# Mutating an antibody Fv against a TusA family sulfurtransferase

The target was a sulfurtransferase TusA family protein from Endobacter medicaginis.

Target sequence: MQRMDPLLDLTAERCPMTFVRVRLALDSLPAPATLHVRLRDPQAVGNVTRSATALGCTVSAAAPRDDGDAVLTIRKPISSRQTG

Starting Fv, numbered sequentially along each chain: VH: QVQLVQSGAEVKKPGASVKVSCKASGYNFGYYAISWVRQAPGQGIEWMGWIILKSGYKNYAQKVQGRVTMTTDRSTSTAYMDLRSLRSDDTAVYYCARNKMIGGIFWPGDNIMDVWGQGTTVTVSS VL: DVVMTQSPLSLPVTLGQPASISCRSSQSVLYDGYDDLLNWFQQRPGQSPRRLIYKASNRDSGVPDRFSGSGSGTDFTLKISRVEAEDVGFYYCMQGLDFPPTFGGGTKVEIK

Folding the sequences together gives this model.
């Protein structure tokens, strides 16, 4: 079964706002976390991937969905400040 | 002040369709998602699906997949749930509820269903 | 689907006395080790549900402090420290971790 991870739908956005919004989303999420990002702008896939990787996240992409949109899965790594 | 106002009660025969509306006021329509749930008489609450209002991206519960369509109209700040091929066990009160999105992030488990509509009674009988 | 089991199904209480409702999930609802995605809803007679508690223990704005939530993993409790007449109705837990979100069967709170 699939976990309901945070989703950021940016299919109405274009570069450069796409990576700005992804950066803000990653800053607001706890660590660790998984963020799914939906994108329509092909240039945004590359820009978001580079930006998230530079922030220390891992990024994977799924094949385009039925509507042609790309979905990136961004994993924010575990933090040494995580409390129990 | 945030409000969700739903359309009025409906009486339908088996095999018909119903379209319930949910009009939002008191905040920006594009900054949240709408969940639809239903509650059969004397029963608990069953989740039916959600729709992200800005993009139209949606997910449906498997039980209603193929019979339900969820849509939005941004010009009127209204969400719709269309349920087709009605059966007697679709008799229920249908609710819309807001999933607040923070920073554009829809986290289904975090800000889920914090504001509810008043409910729409749908009765399906022969 | 994650099964949410509430007990008791019916809870008659005396005004001014405490009430306690249990919710158990068929699997952990803990997100990545730090947040239990467990919600509590109140449905007064003839009204739509209202969210009371999110993330197991956080009260929503405007919810009286006589309501508190506790627990972790699979076992959760909603407590009302002093039941008031307006607290009559149904209470539901709901998990938000796994698709689809699922509700408990409900607990009816009534004044005896």
């Amino acid at each position: 079964m699939q976990r309901m991870d945070p989703l950021l739908d940016l299919t109405a956005e274009r570069c450069p706002m796409t990576f700005v919004r992804v950066r803000l989303a990653l800053d607001s999420l706890p660590a660790p976390a998984t963020l799914h990002v939906r994108l329509r702008d092909p240039q945004a896939v590359g820009n978001v991937t580079r930006s998230a990787t530079a922030l220390g996240c891992t990024v994977s992409a799924a094949a385009p969905r039925d509507d042609g949109d790309a979905v990136l899965t961004i994993r924010k790594p575990i933090s040494s400040r995580q409390t129990g | 002040q945030v409000q969700l106002v739903q359309s009025g009660a409906e009486v339908k025969k088996p095999g018909a369709s119903v379209k319930v509306s949910c009009k939002a006021s008191g905040y920006n329509f594009g900054y949240y998602a709408i969940s639809w749930v239903r509650q059969a008489p004397g029963q608990g609450i069953e989740w039916m699906g959600w729709i992200i209002l800005k993009s139209g991206y949606k997910n449906y519960a498997q039980k209603v997949q193929g019979r339900v369509t969820m849509t939005t109209d941004r010009s009127t700040s209204t969400a719709y749930m269309d349920l087709r091929s009605l059966r007697s066990d679709d008799t229920a009160v249908y609710y819309c509820a807001r999933n607040k999105m923070i920073g554009g992030i829809f986290w289904p488990g975090d800000n889920i269903m914090d504001v509810w509509g008043q409910g729409t009674t749908v009765t399906v009988s022969s | 689907d994650v099964v949410m089991t509430q007990s008791p199904l019916s809870l008659p209480v005396t005004l001014g006395q405490p009430a306690s409702i249990s919710c158990r999930s068929s699997q952990s609802v803990l997100y990545d080790g730090y947040d239990d995605l467990l919600n509590w809803f109140q449905q007064r007679p003839g009204q739509s549900p209202r969210r009371l508690i999110y993330k197991a223990s956080n009260r929503d704005s405007g919810v009286p402090d006589r309501f508190s939530g506790s627990g972790s993993g699979t076992d959760f409790t909603l407590k009302i420290s002093r039941v008031e007449a307006e607290d009559v109705g149904f209470y539901y837990c709901m998990q938000g971790l796994d698709f689809p979100p699922t509700f408990g069967g409900g607990t009816k709170v009534e004044i005896k």

All structures and changes in binding described here were computed, not measured.

## 1. Light-chain Y34R + G96T

Y34, in CDR-L1, lay against target P30 and P32 and hydrogen-bonded to the P32 backbone. G96, in CDR-L3, grazed target M4. The mutant was predicted to bind more tightly than the starting design, and both mutations were carried forward.

R34 kept the hydrogen bond and the P30 contact, while T96 still only grazed M4. Heavy-chain W107 gained a hydrogen bond to the target M4 backbone and contact with target D5. A better-seated CDR-H3 may explain the gain, though neither mutation could be credited alone.

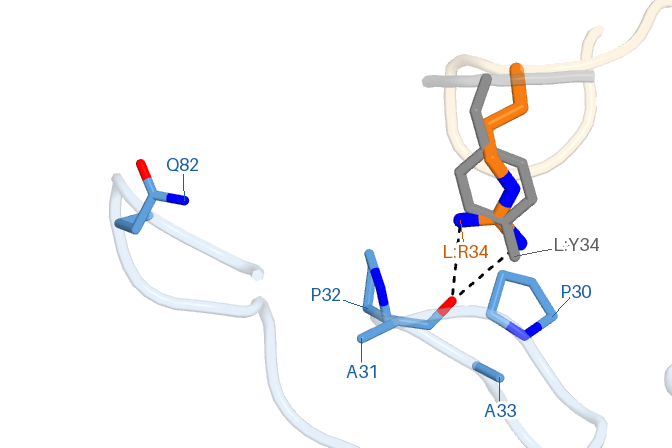
Light-chain Y34R near target P30, A31, P32 and A33, with the old side chain gray, the new one orange and target residues blue. The close-ups each come from a single predicted structure, whose polar contacts are dashed; the discussion ignores those that don't recur across predictions.

## 2. Heavy-chain F106L + light-chain L97D

F106, in CDR-H3, formed a backbone hydrogen bond with target L7. L97, in CDR-L3, did likewise with target M4 and rested against target R3. Modelled binding was much weaker than for the best design so far.

Both backbone bonds survived and D97 formed a salt bridge with R3, but heavy-chain W107 lost its new contacts. The charge pair apparently could not offset a shifted CDR-H3 or the loss of leucine's nonpolar surface.

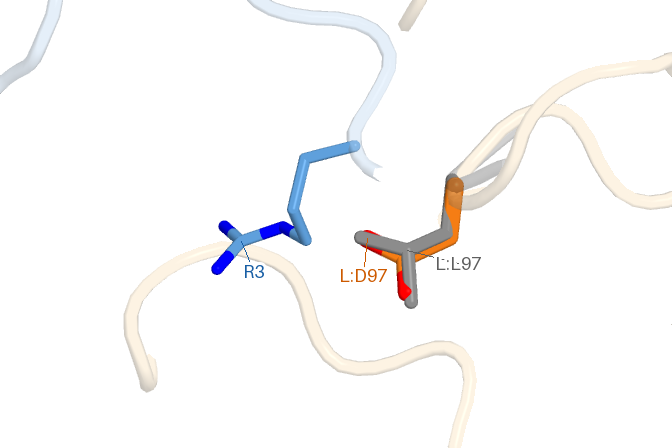
Light-chain L97D beside target R3.

## 3. Light-chain D32N + L97D

D32, in CDR-L1, formed a salt bridge with target R3, the arginine that L97 leaned against. The prediction flagged this pair as probably looser than the best design so far.

D97 took over the salt bridge, and neutral N32 merely brushed target P32 and A33. Moving the negative charge between loops seemed a poor trade, perhaps because burying aspartate costs more than burying leucine.

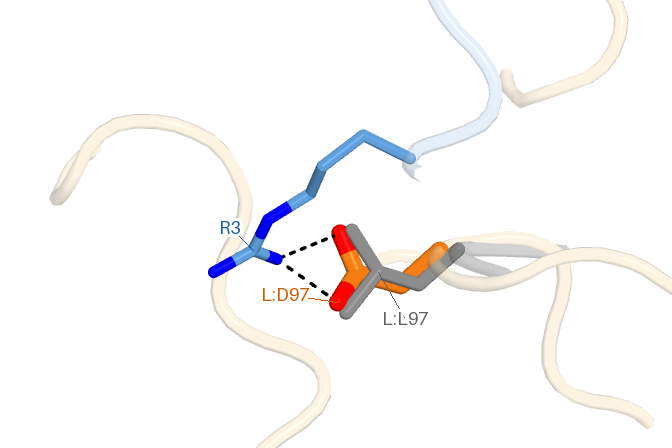
Light-chain L97D with target R3.

## 4. Heavy-chain I52V + light-chain D98N

I52, in CDR-H2, lightly touched target L7 and D9, and D98, in CDR-L3, sat against target M1. The mutant was predicted to bind far less tightly than the best design so far.

V52 no longer reached L7, N98 stayed against M1, and light-chain R34 lost its hydrogen bond to target P32. Removing a negative charge near target R3 may have hurt, but these modest changes did not fully explain the drop.

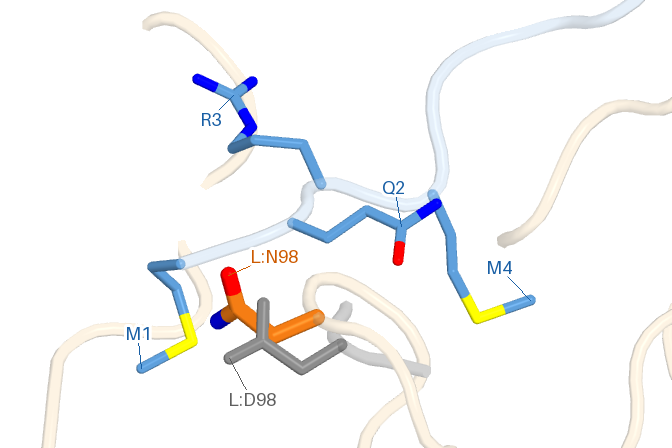
Light-chain D98N beside target M1, Q2, R3 and M4.

## 5. Heavy-chain F106L + light-chain D98Y

F106 bonded through its backbone to target L7, and D98 contacted target M1. Weaker binding was expected than for the best design so far.

L106 kept the backbone bond, and Y98 spread across target M1 and R3. As in the earlier F106L mutant, heavy-chain W107 let go of target M4 and D5, suggesting that phenylalanine helped position its neighbor.

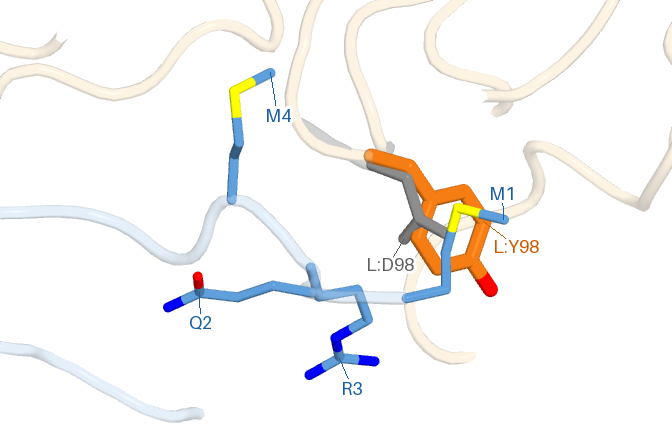
Light-chain D98Y beside target M1, Q2, R3 and M4.

## 6. Heavy-chain G104M + F106D

G104, in CDR-H3, skimmed target L7, L8 and D9, close to the backbone bond between F106 and L7. The prediction was for much looser binding than the best design so far.

The complex could not be modelled reliably. Methionine may have crowded a spot suited to glycine, or aspartate may have been unwelcome beside the target's leucines.

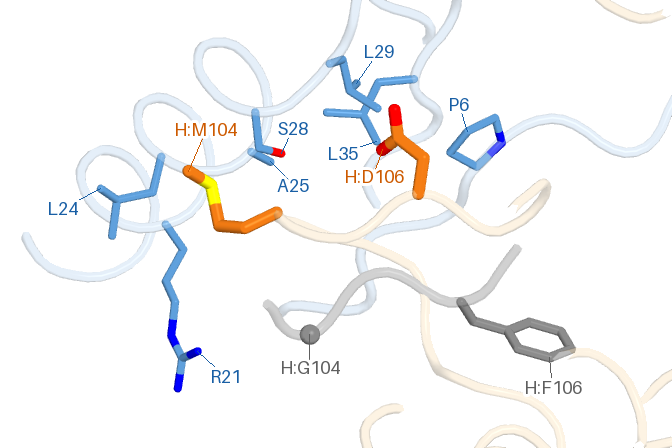
Heavy-chain G104M + F106D laid onto the earlier design's pose, near target P6, R21, L24, A25, S28, L29 and L35.

## 7. Heavy-chain G104Y + light-chain R34K

G104 lay along the target strand from L7 to D9, while R34 touched target P30 and bonded to the P32 backbone. The mutant was expected to bind far more weakly than the best design so far.

No dependable binding arrangement emerged. Lysine preserved the charge, so the bulky ring replacing glycine was the likelier cause, although lysine also offers fewer hydrogen-bond donors than arginine.

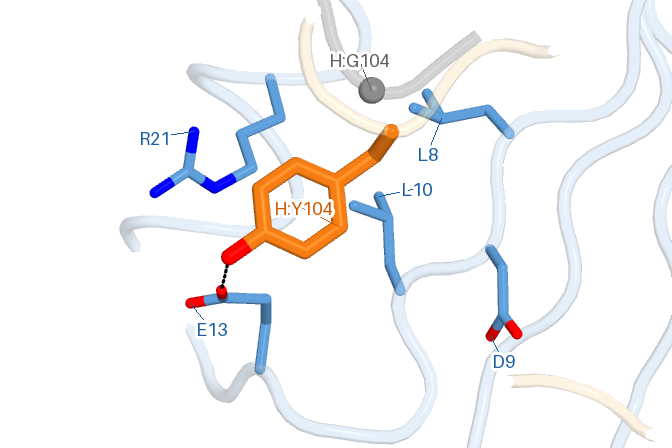
Heavy-chain G104Y near target L8, D9, L10, E13 and R21.

## 8. Heavy-chain W107V + light-chain F99H

W107 hydrogen-bonded to the target M4 backbone and covered D5 and P6. F99, in CDR-L3, touched M4 and formed a backbone bond with target Q2. Computed binding fell well below that of the best design so far.

H99 retained phenylalanine's contacts, but V107 reached only P6. Valine lacks both tryptophan's broad ring and its NH donor, which plausibly accounted for much of the loss.

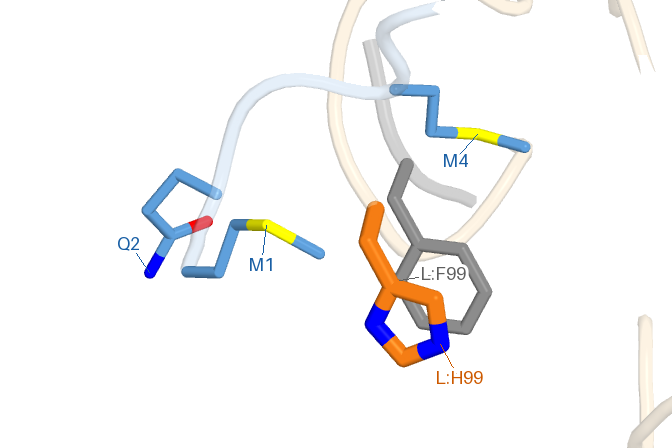
Light-chain F99H beside target M1, Q2 and M4.

## 9. Heavy-chain S55G + Y57V

In CDR-H2, S55 hydrogen-bonded to target D9, and Y57 rested on target L7 and R38. The pair was flagged as probably indistinguishable in predicted binding from the best design so far, and was not carried forward.

G55 bonded to D9 through its backbone, and V57 kept the R38 contact while giving up L7. This edge of the interface seemed to tolerate smaller residues.

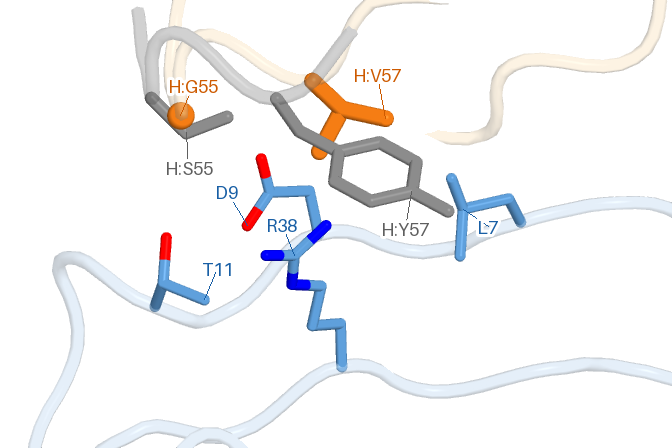
Heavy-chain S55G + Y57V near target L7, D9, T11 and R38.

## 10. Heavy-chain F106Y + light-chain R34Y

F106 paired with the target L7 backbone, and R34 engaged target P30 and P32. The mutant was predicted to bind much less tightly than the best design so far.

Both positions kept their hydrogen bonds, and the restored tyrosine again lay against both prolines. Yet heavy-chain W107 lost target M4 and D5, and heavy-chain W50 lost M4. Either the added hydroxyl at 106 or the reversion at 34 could have unsettled CDR-H3.

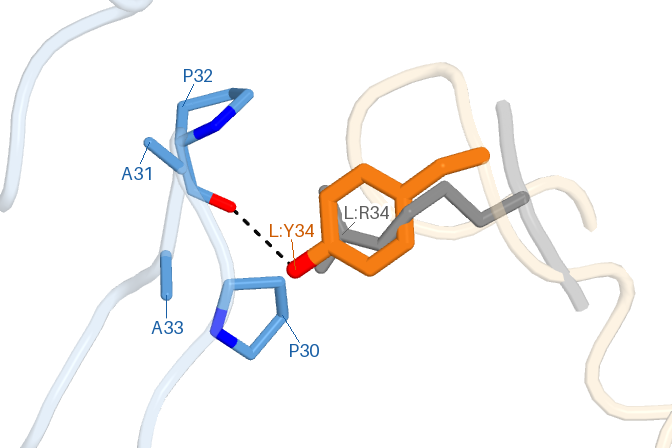
Light-chain R34Y near target P30, A31, P32 and A33.

## 11. Heavy-chain W107L + light-chain Y31D

W107 spanned target M4 to P6. Y31, in CDR-L1, leaned on target R3 and hydrogen-bonded to target D5. Far weaker binding was expected than for the best design so far.

L107, like valine before it, touched only P6, and D31 made no lasting contact with the target. Two aromatic hydrogen-bond donors were gone, and the new aspartate may also have been repelled by D5.

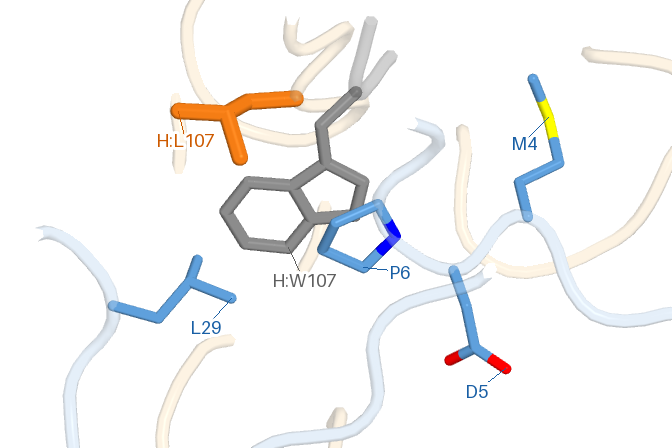
Heavy-chain W107L near target M4, D5, P6 and L29.

## 12. Heavy-chain I105V + light-chain Y31F

I105, in CDR-H3, nestled against target P6 and the helix residue A25, while Y31 contacted target R3 and D5. The prediction flagged this mutant as probably far looser than the best design so far.

The model gave no trustworthy placement. Valine might underfill the nonpolar patch, and phenylalanine lacks the hydroxyl for bonding to D5. Even conservative changes could thus be costly together.

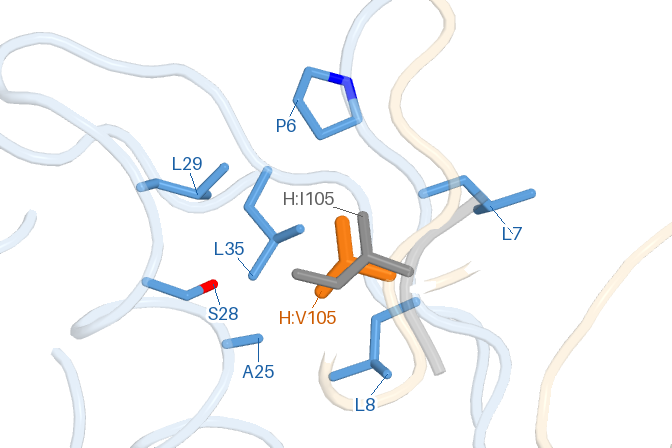
Heavy-chain I105V near target P6, L7, L8, A25, S28, L29 and L35.

## 13. Heavy-chain G30D + light-chain F99Y

G30, in CDR-H1, had no consistent target contact. F99 touched target M4 and bonded to the Q2 backbone. The mutant was predicted to bind more tightly than the best design so far, and it took over that role with both mutations.

Y99 kept the backbone bond and lay across target Q2, R3 and M4. Light-chain D98 replaced light-chain D32 as the salt-bridge partner of R3. D30 stayed clear of the target, so tyrosine's wider coverage was the more visible explanation, though it was not tested alone.

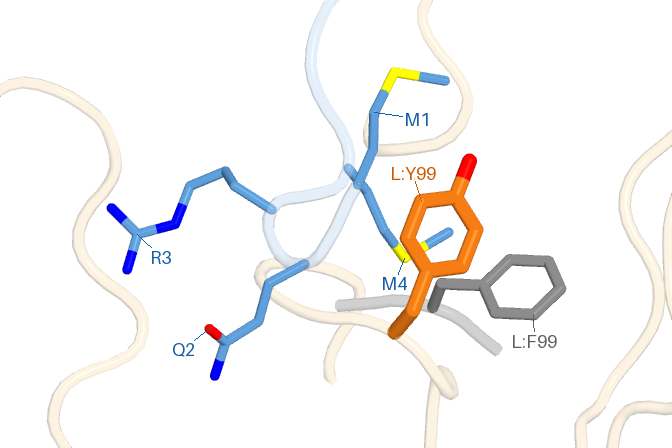
Light-chain F99Y beside target M1, Q2, R3 and M4.

## 14. Heavy-chain F106L + light-chain D98Y

F106 still bonded to the target L7 backbone, while D98 now formed a salt bridge with target R3. Modelled binding was weaker than for the new best design.

Y98 contacted target M1 and R3 but could not pair charges, and light-chain D32 switched from target R75 to R3. Heavy-chain W107 again lost target M4 and D5, as in every F106L mutant. Both changes plausibly contributed.

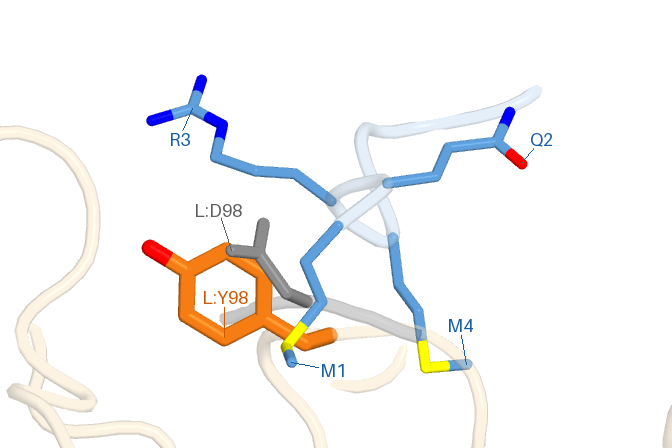
Light-chain D98Y with target M1, Q2, R3 and M4.

## 15. Heavy-chain S55D + light-chain Y99W

S55 hydrogen-bonded to target D9, and Y99 covered target Q2 through M4. The computed outcome was much looser binding than the best design so far.

The Fv could not be placed with confidence. Glycine had been tolerated at 55, but aspartate would face the like charge of D9. Tryptophan may also have been too large at 99.

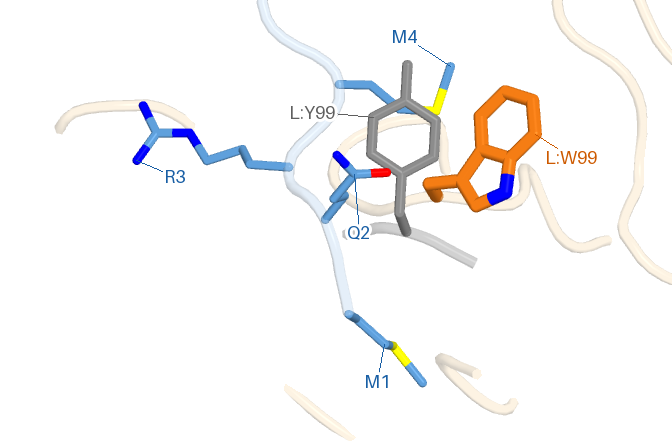
Light-chain Y99W beside target M1, Q2, R3 and M4.

## 16. Heavy-chain G104L + P108E

In CDR-H3, G104 brushed target L7 and L8, and P108 rested against target M4. The mutant was predicted to bind far less tightly than the best design so far.

As with every bulky replacement of G104, no reliable complex resulted, consistent with a lack of room. Glutamate also removed proline's rigidity and introduced a charge beside the nonpolar M4.

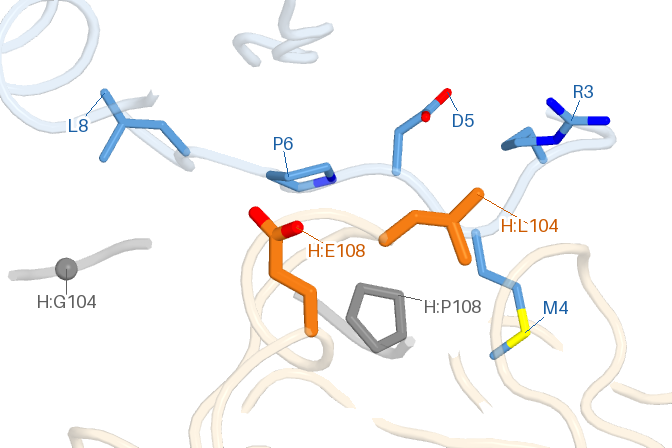
Heavy-chain G104L + P108E laid onto the earlier design's pose, near target R3, M4, D5, P6 and L8.

## 17. Light-chain T96H + Y99K

T96 just reached target M4, and Y99 lay along target Q2, R3 and M4. Much weaker binding was expected than for the best design so far.

The binding arrangement was left uncertain. Lysine traded a flat ring for a positive charge near R3, and histidine may have crowded the space around M4.

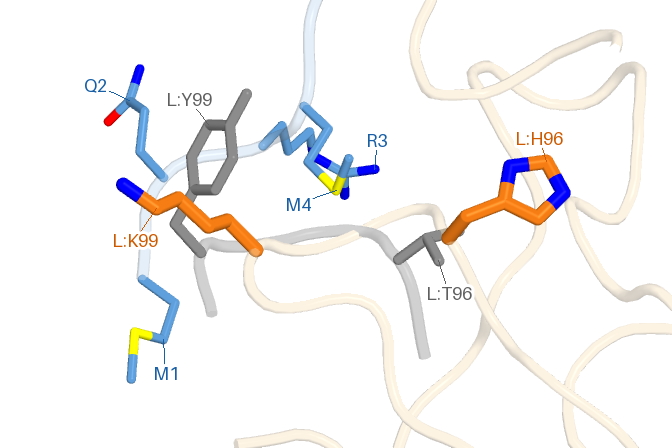
Light-chain T96H + Y99K near target M1, Q2, R3 and M4.

## 18. Light-chain D98N + Y99L

D98 formed a salt bridge with target R3, and Y99 covered target Q2 through M4. The prediction flagged the pair as probably looser than the best design so far.

N98 contacted target M1 instead, and L99 kept Q2 and M4 but lost R3. Light-chain D32 left target R75 for R3, which apparently did not make up for CDR-L3's reduced hold on that arginine.

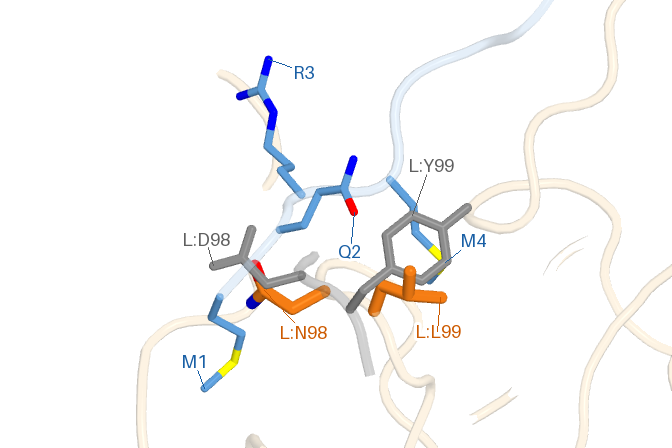
Light-chain D98N + Y99L near target M1, Q2, R3 and M4.

## The final design

The best design overall was mutant 13, carrying heavy-chain G30D and light-chain Y34R + G96T + F99Y. It was predicted to bind far better than the starting Fv, with moderate confidence in the modelled interface.

Final sequence: VH: QVQLVQSGAEVKKPGASVKVSCKASGYNFDYYAISWVRQAPGQGIEWMGWIILKSGYKNYAQKVQGRVTMTTDRSTSTAYMDLRSLRSDDTAVYYCARNKMIGGIFWPGDNIMDVWGQGTTVTVSS VL: DVVMTQSPLSLPVTLGQPASISCRSSQSVLYDGRDDLLNWFQQRPGQSPRRLIYKASNRDSGVPDRFSGSGSGTDFTLKISRVEAEDVGFYYCMQTLDYPPTFGGGTKVEIK

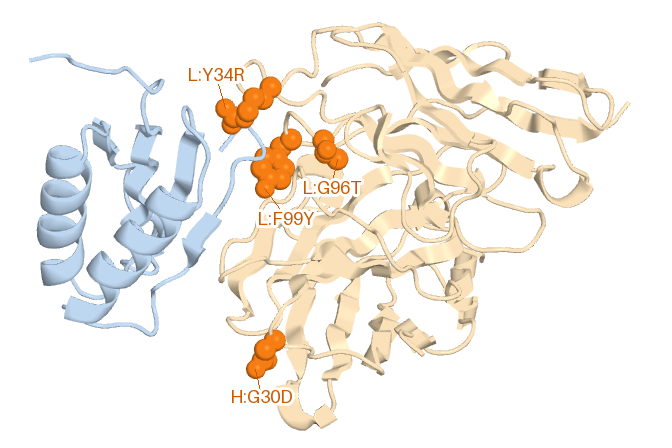
The final complex, with the target pale blue, the Fv pale orange and side chains that differ from the start shown as orange spheres.

## What this target wants from a binder

The predictions favored a binder that gripped the target's N-terminal stretch, with backbone hydrogen bonds from light-chain 99 to Q2, light-chain 97 to M4 and heavy-chain 106 to L7. Because mutations came in pairs, each side-chain preference remained an inference.

On the heavy chain, they favored glycine at 104, isoleucine at 105 against target P6 and A25, phenylalanine at 106, tryptophan at 107 to bond to the target M4 backbone, and proline at 108 against M4. Positions 55 and 57 tolerated smaller residues.

On the light chain, they favored tyrosines at 31 and 99 and leucine at 97 around target Q2 to D5, aspartates at 98 and 32 for target R3 and R75, and arginine at 34 beside target P30 and P32.

They disfavored bulk at heavy-chain 104, aliphatic replacements for heavy-chain W107, negative charge facing target D5 or D9, positive charge at light-chain 99, and removing the acidic partners of the target's arginines.